# Reshaping a nanobody against a Corynebacterium methyltransferase

The starting design was a 119-residue nanobody directed at a SAM-dependent methyltransferase from Corynebacterium. The target chain shown may be just one domain of that protein. All structures and binding effects described here were computed, and none was measured in an experiment.

Target sequence: MTSPELQNILNNYWSGRAEAYHLNQTQSERAQFERPIWEKVWSKALPIVSEEAVKVLDLGCGAGYVTHLLSDCGYETIGVDGSEEMINQATQENGLRRSTGRATAIFQVGDAHDPEFREGSFDAITSRYVLWTLLDPQAAINRWVSLLKPGGVIACVDAAWYPKGIDAGTEVDSVDGPSAFVETYTPELLRNLPMSTTSTGHNFAELFHNAGLKEVTLTPIEGLAELDQRFGLSPGHESTPQFLFRGIKSS

Starting nanobody: QVKLEESGGGLVQAGRSLRLSCAASEHLNRFYELGWFRQAPGKERESVAVIGWGGISTSYADSVKGRFTISRDNAKKTLYLQMNSLKPEDTAVYYCAAEHIRSDGEKSWGQGTQVTVSS

Residues are numbered sequentially along each chain, not by an antibody scheme. All three CDR loops touched a largely helical patch of the target. In CDR1, N29 lay against target C73 and hydrogen-bonded to its backbone, while R30 rested on target I48. Y32 lay along target E39 and K40 and hydrogen-bonded to the backbone of P36.

In CDR2, W53 nestled among target E39, W42, S43, L70, C73 and Y75. I56 leaned on target R35, D72 and R102, and S57 hydrogen-bonded to target E39. In CDR3, I101 covered target S43 and I48, and the backbones of I101 and S103 bonded to target K44. The binder's own R102 reached the backbone of target S43 and L46 and lay against I48.

Each variant was built on, and compared with, the best design up to that point, called the current lead.

## N29S

Replacing N29 in CDR1 with serine gave a variant that ranked lower than the starting design. Asparagine had both touched target C73 and bonded to its backbone, whereas serine only met target V49. The bonds from binder Y32 to target P36 and from binder S103 to target K44 also disappeared. Serine is polar too, but probably too short to do the same job. N29 was kept.

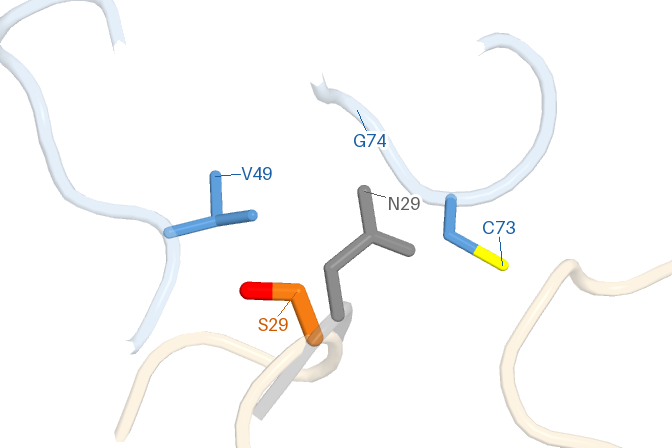
N29S near target V49, C73 and G74, with the old side chain in gray, the new one in orange and target residues in blue, as in all the close-ups. The close-ups each come from a single predicted structure, whose polar contacts are dashed; some don't hold up in repeat predictions, and the text doesn't count them.

## Y32R and R102P

With Y32R in CDR1 and R102P in CDR3, the nanobody was predicted to bind far more weakly. It could not be placed reliably on the target, so there were no new contacts to read. Proline cannot reproduce arginine's hydrogen bonds to target S43 and L46, and it constrains the loop. Tyrosine's contacts went at the same time, however, so this pair alone could not assign blame. Neither change was kept.

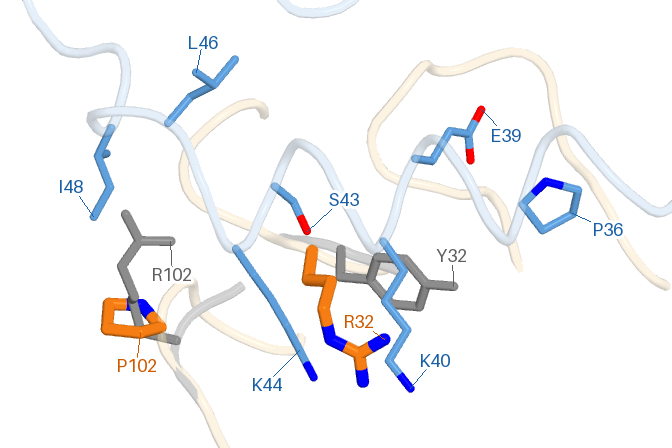
Y32R and R102P with target P36, E39, K40, S43, K44, L46 and I48.

## S57V and R102K

The combination of S57V in CDR2 and R102K in CDR3 scored below the current lead. Valine touched target R35 but had no hydroxyl to bond with E39. Lysine kept arginine's charge yet made no lasting contact with the target. Binder H27 picked up target S50, while N29 lost its packing on target C73, W53 lost target L70, and S103 lost its bond to target K44. Both changes removed hydrogen bonds and either could have contributed, so the starting design remained the lead.

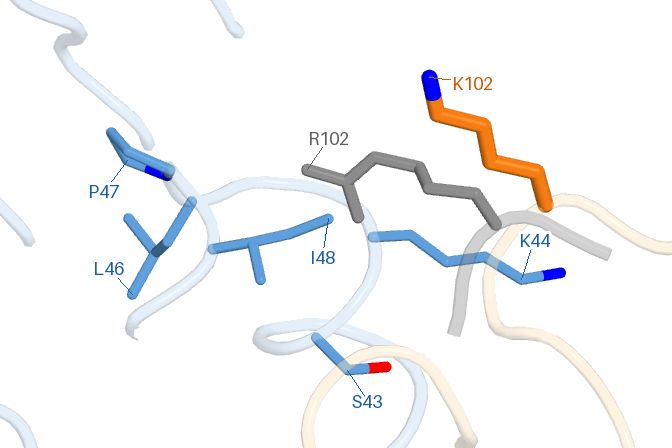
R102K beside target S43, K44, L46, P47 and I48.

## Y32I and G54E

Y32I in CDR1 together with G54E in CDR2 was expected to hurt badly. No dependable binding pose emerged. G54 had only grazed target D72 and C73, and a glutamate there could crowd the surface or repel the aspartate. Isoleucine also gave up tyrosine's bond to target P36. The two effects could not be separated, and the pair was dropped.

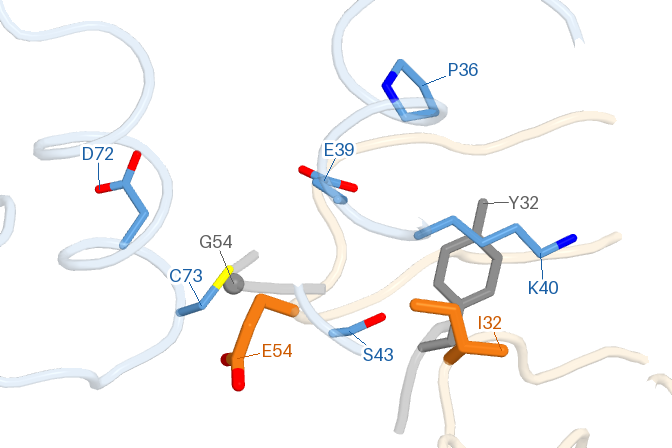
Y32I and G54E with target P36, E39, K40, S43, D72 and C73.

## Y32R

On its own, Y32R ranked about level with the current lead. Arginine kept contact with target K40 and bonded to S43, in place of tyrosine's contacts with P36 and E39. Binder S103 lost its bond to target K44. The exchange seems to have been roughly even, and it was not adopted. It did suggest that proline, alone or in combination, accounted for the earlier result with Y32R and R102P.

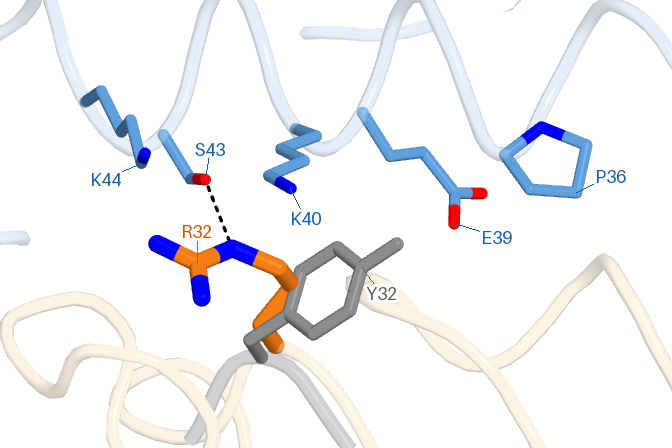
Y32R among target P36, E39, K40, S43 and K44.

## I56G and R102K

A variant carrying I56G in CDR2 and R102K in CDR3 scored far below the current lead. Its position on the target was uncertain. Glycine removed the side chain that had leaned on target R35, D72 and R102, and may have loosened CDR2. Lysine lacked the flat, multi-donor guanidinium group with which binder R102 had engaged the target backbone. Each one's share was unclear, and both were discarded.

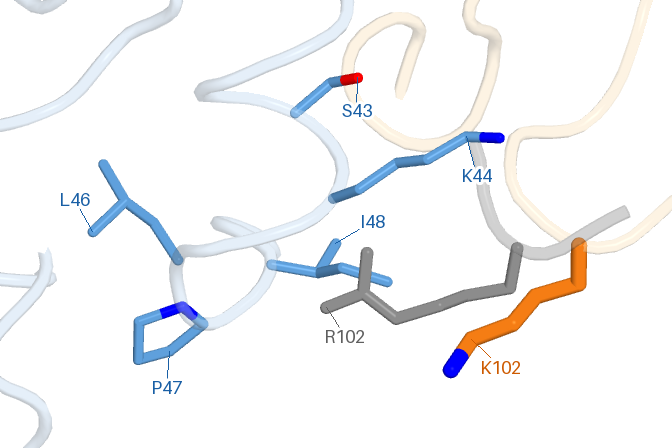
R102K next to target S43, K44, L46, P47 and I48.

## Y32L

The single CDR1 change Y32L was predicted to bind more tightly than the starting design. Leucine retained only the contact with target K40, giving up E39 and the bond to P36, and binder I101 slipped off target I48. These losses do not explain the gain. Leucine may simply have sat more comfortably against the hydrocarbon stem of the lysine, and the tyrosine's hydrogen bond appeared dispensable. This variant became the current lead.

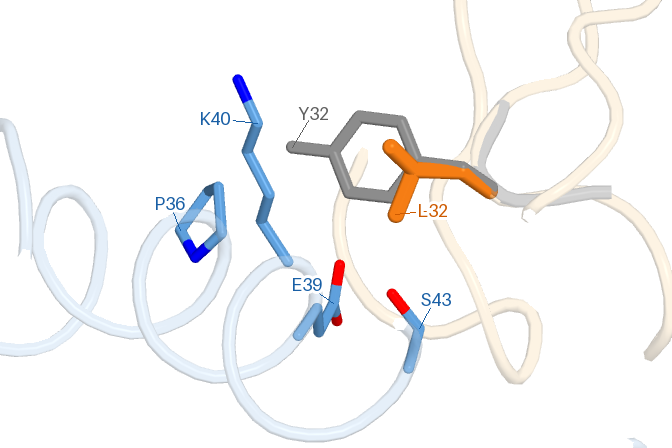
Y32L alongside target P36, E39, K40 and S43.

## L32Q and I56A

Adding L32Q in CDR1 and I56A in CDR2 produced a design that ranked higher than the Y32L lead. Glutamine still lay against target K40, and its amide added a hydrogen bond to S43. Alanine only brushed target R35, D72 and R102, while binder W53 extended its contacts to target L69.

Removing a bulky hydrophobic group from among charged residues may have let CDR2 settle, and the new hydrogen bond may have helped too. Neither change was tested alone, so the credit belongs to the pair. Both were carried forward in the new lead.

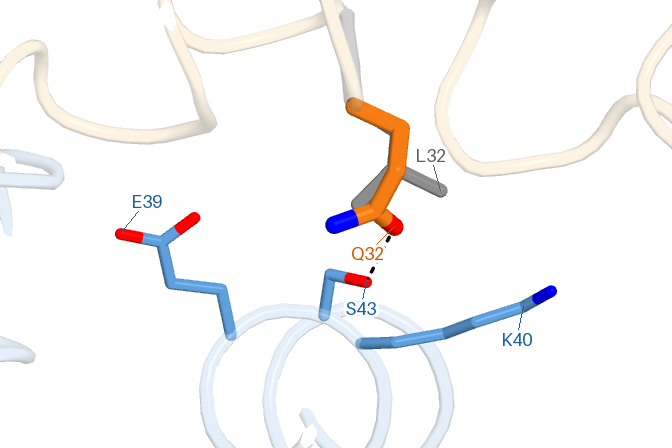
L32Q with target E39, K40 and S43.

## I101N

In CDR3, I101N was expected to hurt severely. Isoleucine had covered target S43 and I48 in the current lead, and with asparagine the model found no convincing pose. The two side chains are similar in size, so the likely cost was putting a polar amide where a hydrophobic surface had met target I48. I101 stayed.

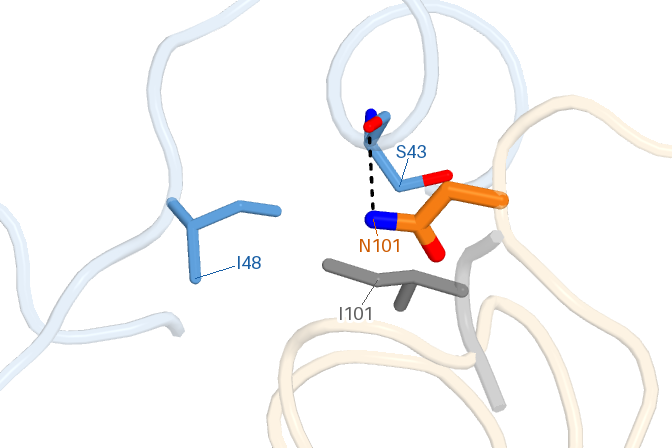
I101N near target S43 and I48.

## S57E

Predicted binding was much weaker with S57E in CDR2. The serine had hydrogen-bonded to target E39, and without it no reliable complex was obtained. Glutamate would replace a small hydrogen-bond donor with a longer, negatively charged group facing another carboxylate. That probably added repulsion to the loss of the bond. The change was set aside.

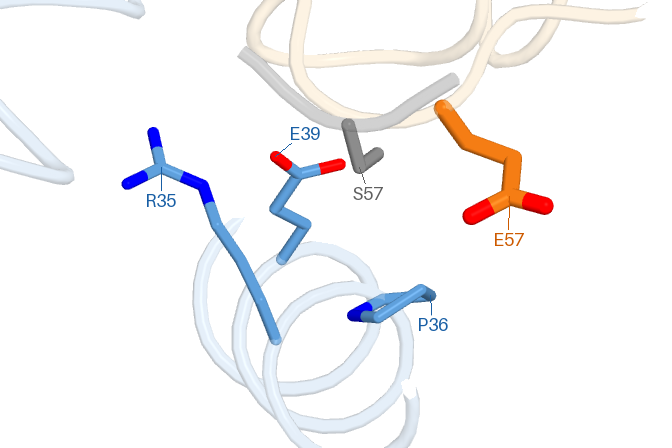
S57E beside target R35, P36 and E39.

## N29R and Q32L

Two CDR1 changes, N29R and Q32L, together ranked far lower than the current lead. The binding pose could not be established. Leucine would lose the bond to target S43, but it had been acceptable earlier, when I56 was still present. Suspicion therefore leans toward the long arginine replacing N29 against target C73, though no variant isolated it. The lead was unchanged.

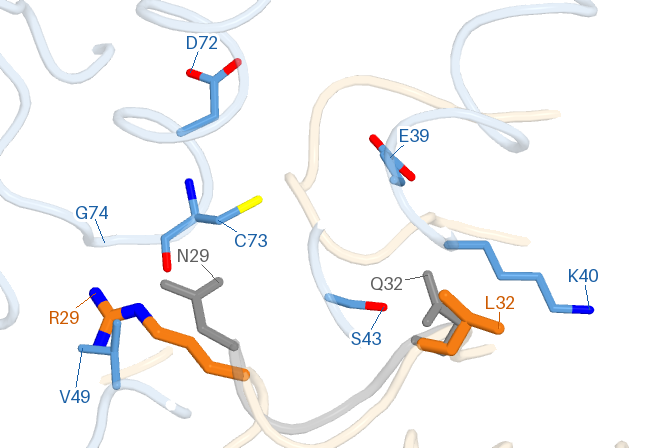
N29R and Q32L with target E39, K40, S43, V49, D72, C73 and G74.

## Q32K

The CDR1 change Q32K scored well below the current lead, by a large margin. Glutamine had touched target K40 and bonded to S43, whereas the lysine variant had no trustworthy pose. Repulsion from K40 is a tempting explanation, but arginine had been tolerated here in the starting design. Side-chain shape or the different residue at position 56 may have mattered, and the contacts do not settle it. Q32 was retained.

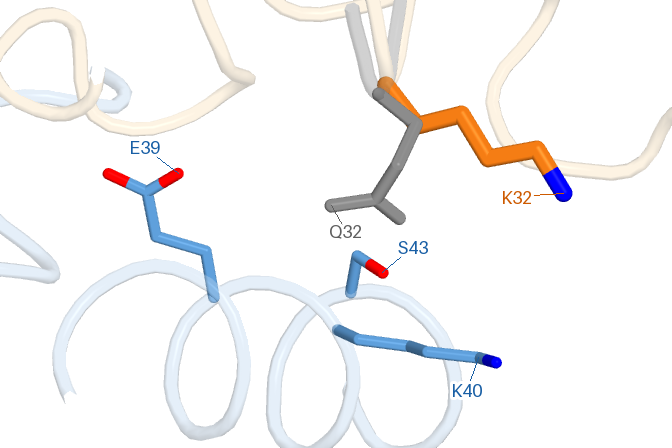
Q32K near target E39, K40 and S43.

## R30K and A56L

When R30K in CDR1 was combined with A56L in CDR2, the design was predicted to bind far more weakly. It yielded no well-defined complex. Lysine might cover target I48 less well than arginine, and leucine returned bulk beside target R35, D72 and R102. Isoleucine had fitted at position 56 in earlier leads, so size alone is not a sufficient explanation. Neither change was kept.

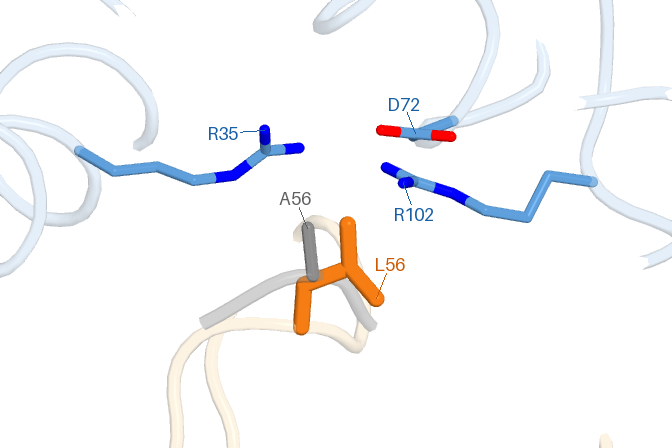
A56L facing target R35, D72 and R102.

## Q32W and W53T

Q32W in CDR1 with W53T in CDR2 ranked far lower than the current lead. The model could not settle on a pose. W53 had made the broadest contact of any binder residue, spanning target E39, W42, S43, L69, L70, C73 and Y75, and threonine is much too small to cover that surface. This was a plausible cause, although a large ring in place of Q32 could also have interfered. Both changes were rejected.

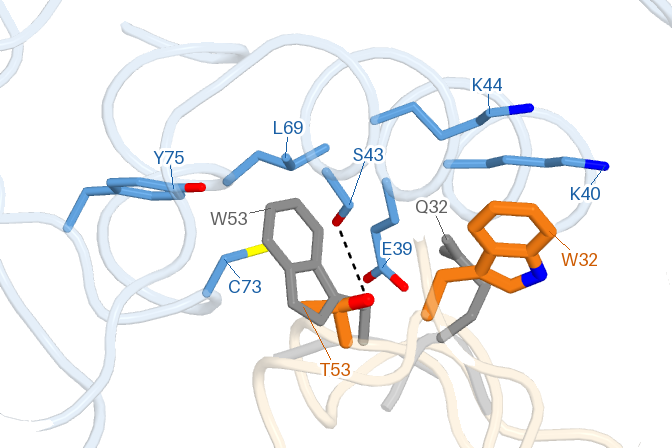
W53T and Q32W with target E39, K40, S43, K44, L69, C73 and Y75.

## R102K

Made alone in CDR3, R102K was expected to hurt greatly. Arginine's bonds to the backbone of target S43 and L46 and its contact with I48 gave way to a lysine with no stable partner. Binder H27 reached target S50, and N29 bonded to the backbone of target V49 but lost its packing on C73. Binder W53 also lost target L69.

Since the charge was unchanged, the shape and hydrogen bonding of the guanidinium group were probably what mattered. That fits both earlier variants containing R102K. The arginine stayed.

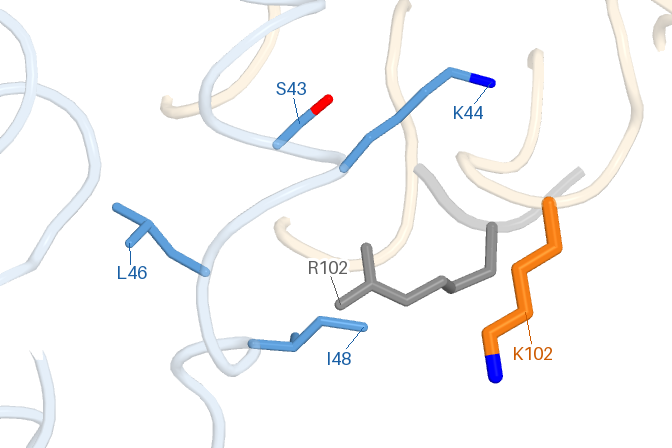
R102K with target S43, K44, L46 and I48.

## G54H and I101Q

The pairing of G54H in CDR2 and I101Q in CDR3 scored far below the current lead. The nanobody shifted on the target. Where glycine had hardly touched, histidine met target I48, V49, C73 and Y75 and bonded to the backbone of V49. Glutamine bonded to the backbone of target S43, but isoleucine's packing and the bond to K44 were gone.

Binder N29 moved from target C73 to I48 and V49, and W53 lost target L69. The new contacts apparently did not make up for the disturbed ones, and the pair was dropped.

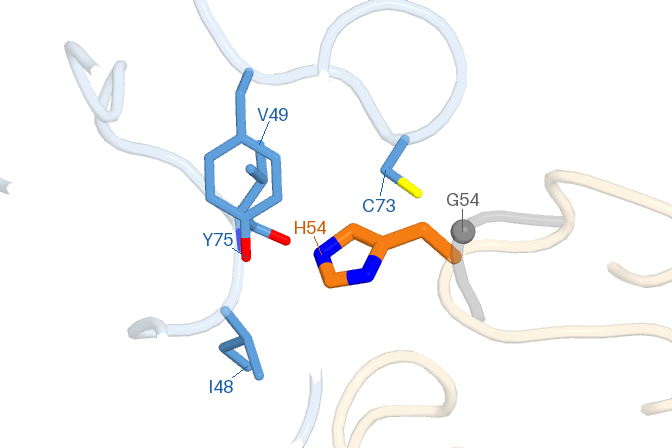
G54H near target I48, V49, C73 and Y75, with the old binder laid onto the new pose.

## S57G

With S57G in CDR2, the nanobody was predicted to bind much more weakly. No credible pose remained. Glycine brings neither bulk nor charge, so the result points to the missing hydroxyl bond to target E39, perhaps along with extra loop flexibility. Valine and glutamate had also removed that hydroxyl. S57 was kept.

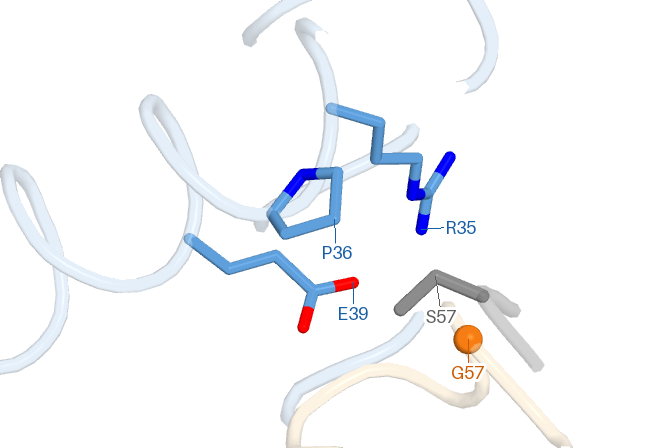
S57G beside target R35, P36 and E39.

## The final design

The best design was the lead produced by L32Q and I56A, which differed from the start by Y32Q and I56A. It ranked far higher than the starting nanobody, and its interface was predicted with confidence.

Final nanobody: QVKLEESGGGLVQAGRSLRLSCAASEHLNRFQELGWFRQAPGKERESVAVIGWGGASTSYADSVKGRFTISRDNAKKTLYLQMNSLKPEDTAVYYCAAEHIRSDGEKSWGQGTQVTVSS

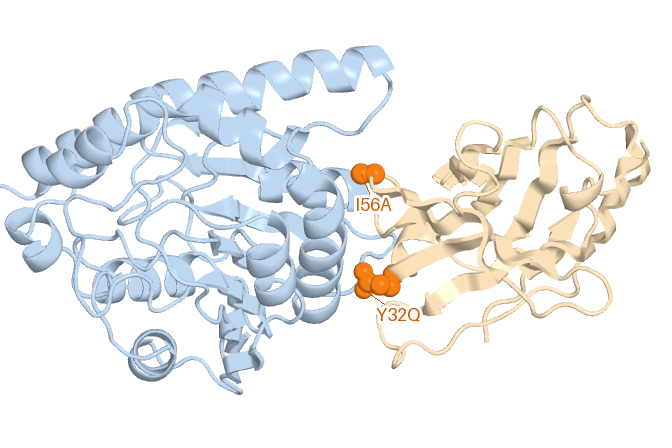
The whole final complex, with the target in pale blue, the binder in pale orange and the side chains that differ from the start as orange spheres.

## What this target wants from a binder

The predictions favor a large aromatic at binder position 53, spread over the patch around target W42, L69, L70 and Y75, although W53 was only ever replaced alongside another change. Single changes give firmer support to the residues around it. Position 102 favors arginine for reaching the backbone of target S43 and L46, and position 101 a hydrophobic side chain against I48. Position 57 favors serine's small hydroxyl for target E39, and position 29 asparagine for C73.

The room for improvement lay at binder position 32, beside target K40. The predictions favor leucine there over tyrosine, and favor most the combination of glutamine, bonded to target S43, with alanine at position 56.

They disfavor lysine at 32 or 102, a polar residue at 101, and loss of the hydroxyl at 57. Glycine at 54 and arginine at 30 are prudent to keep, though that evidence comes only from paired changes. Above all, the predictions caution against trusting a conservative substitution or an extra contact when it disturbs the interactions that hold the pose.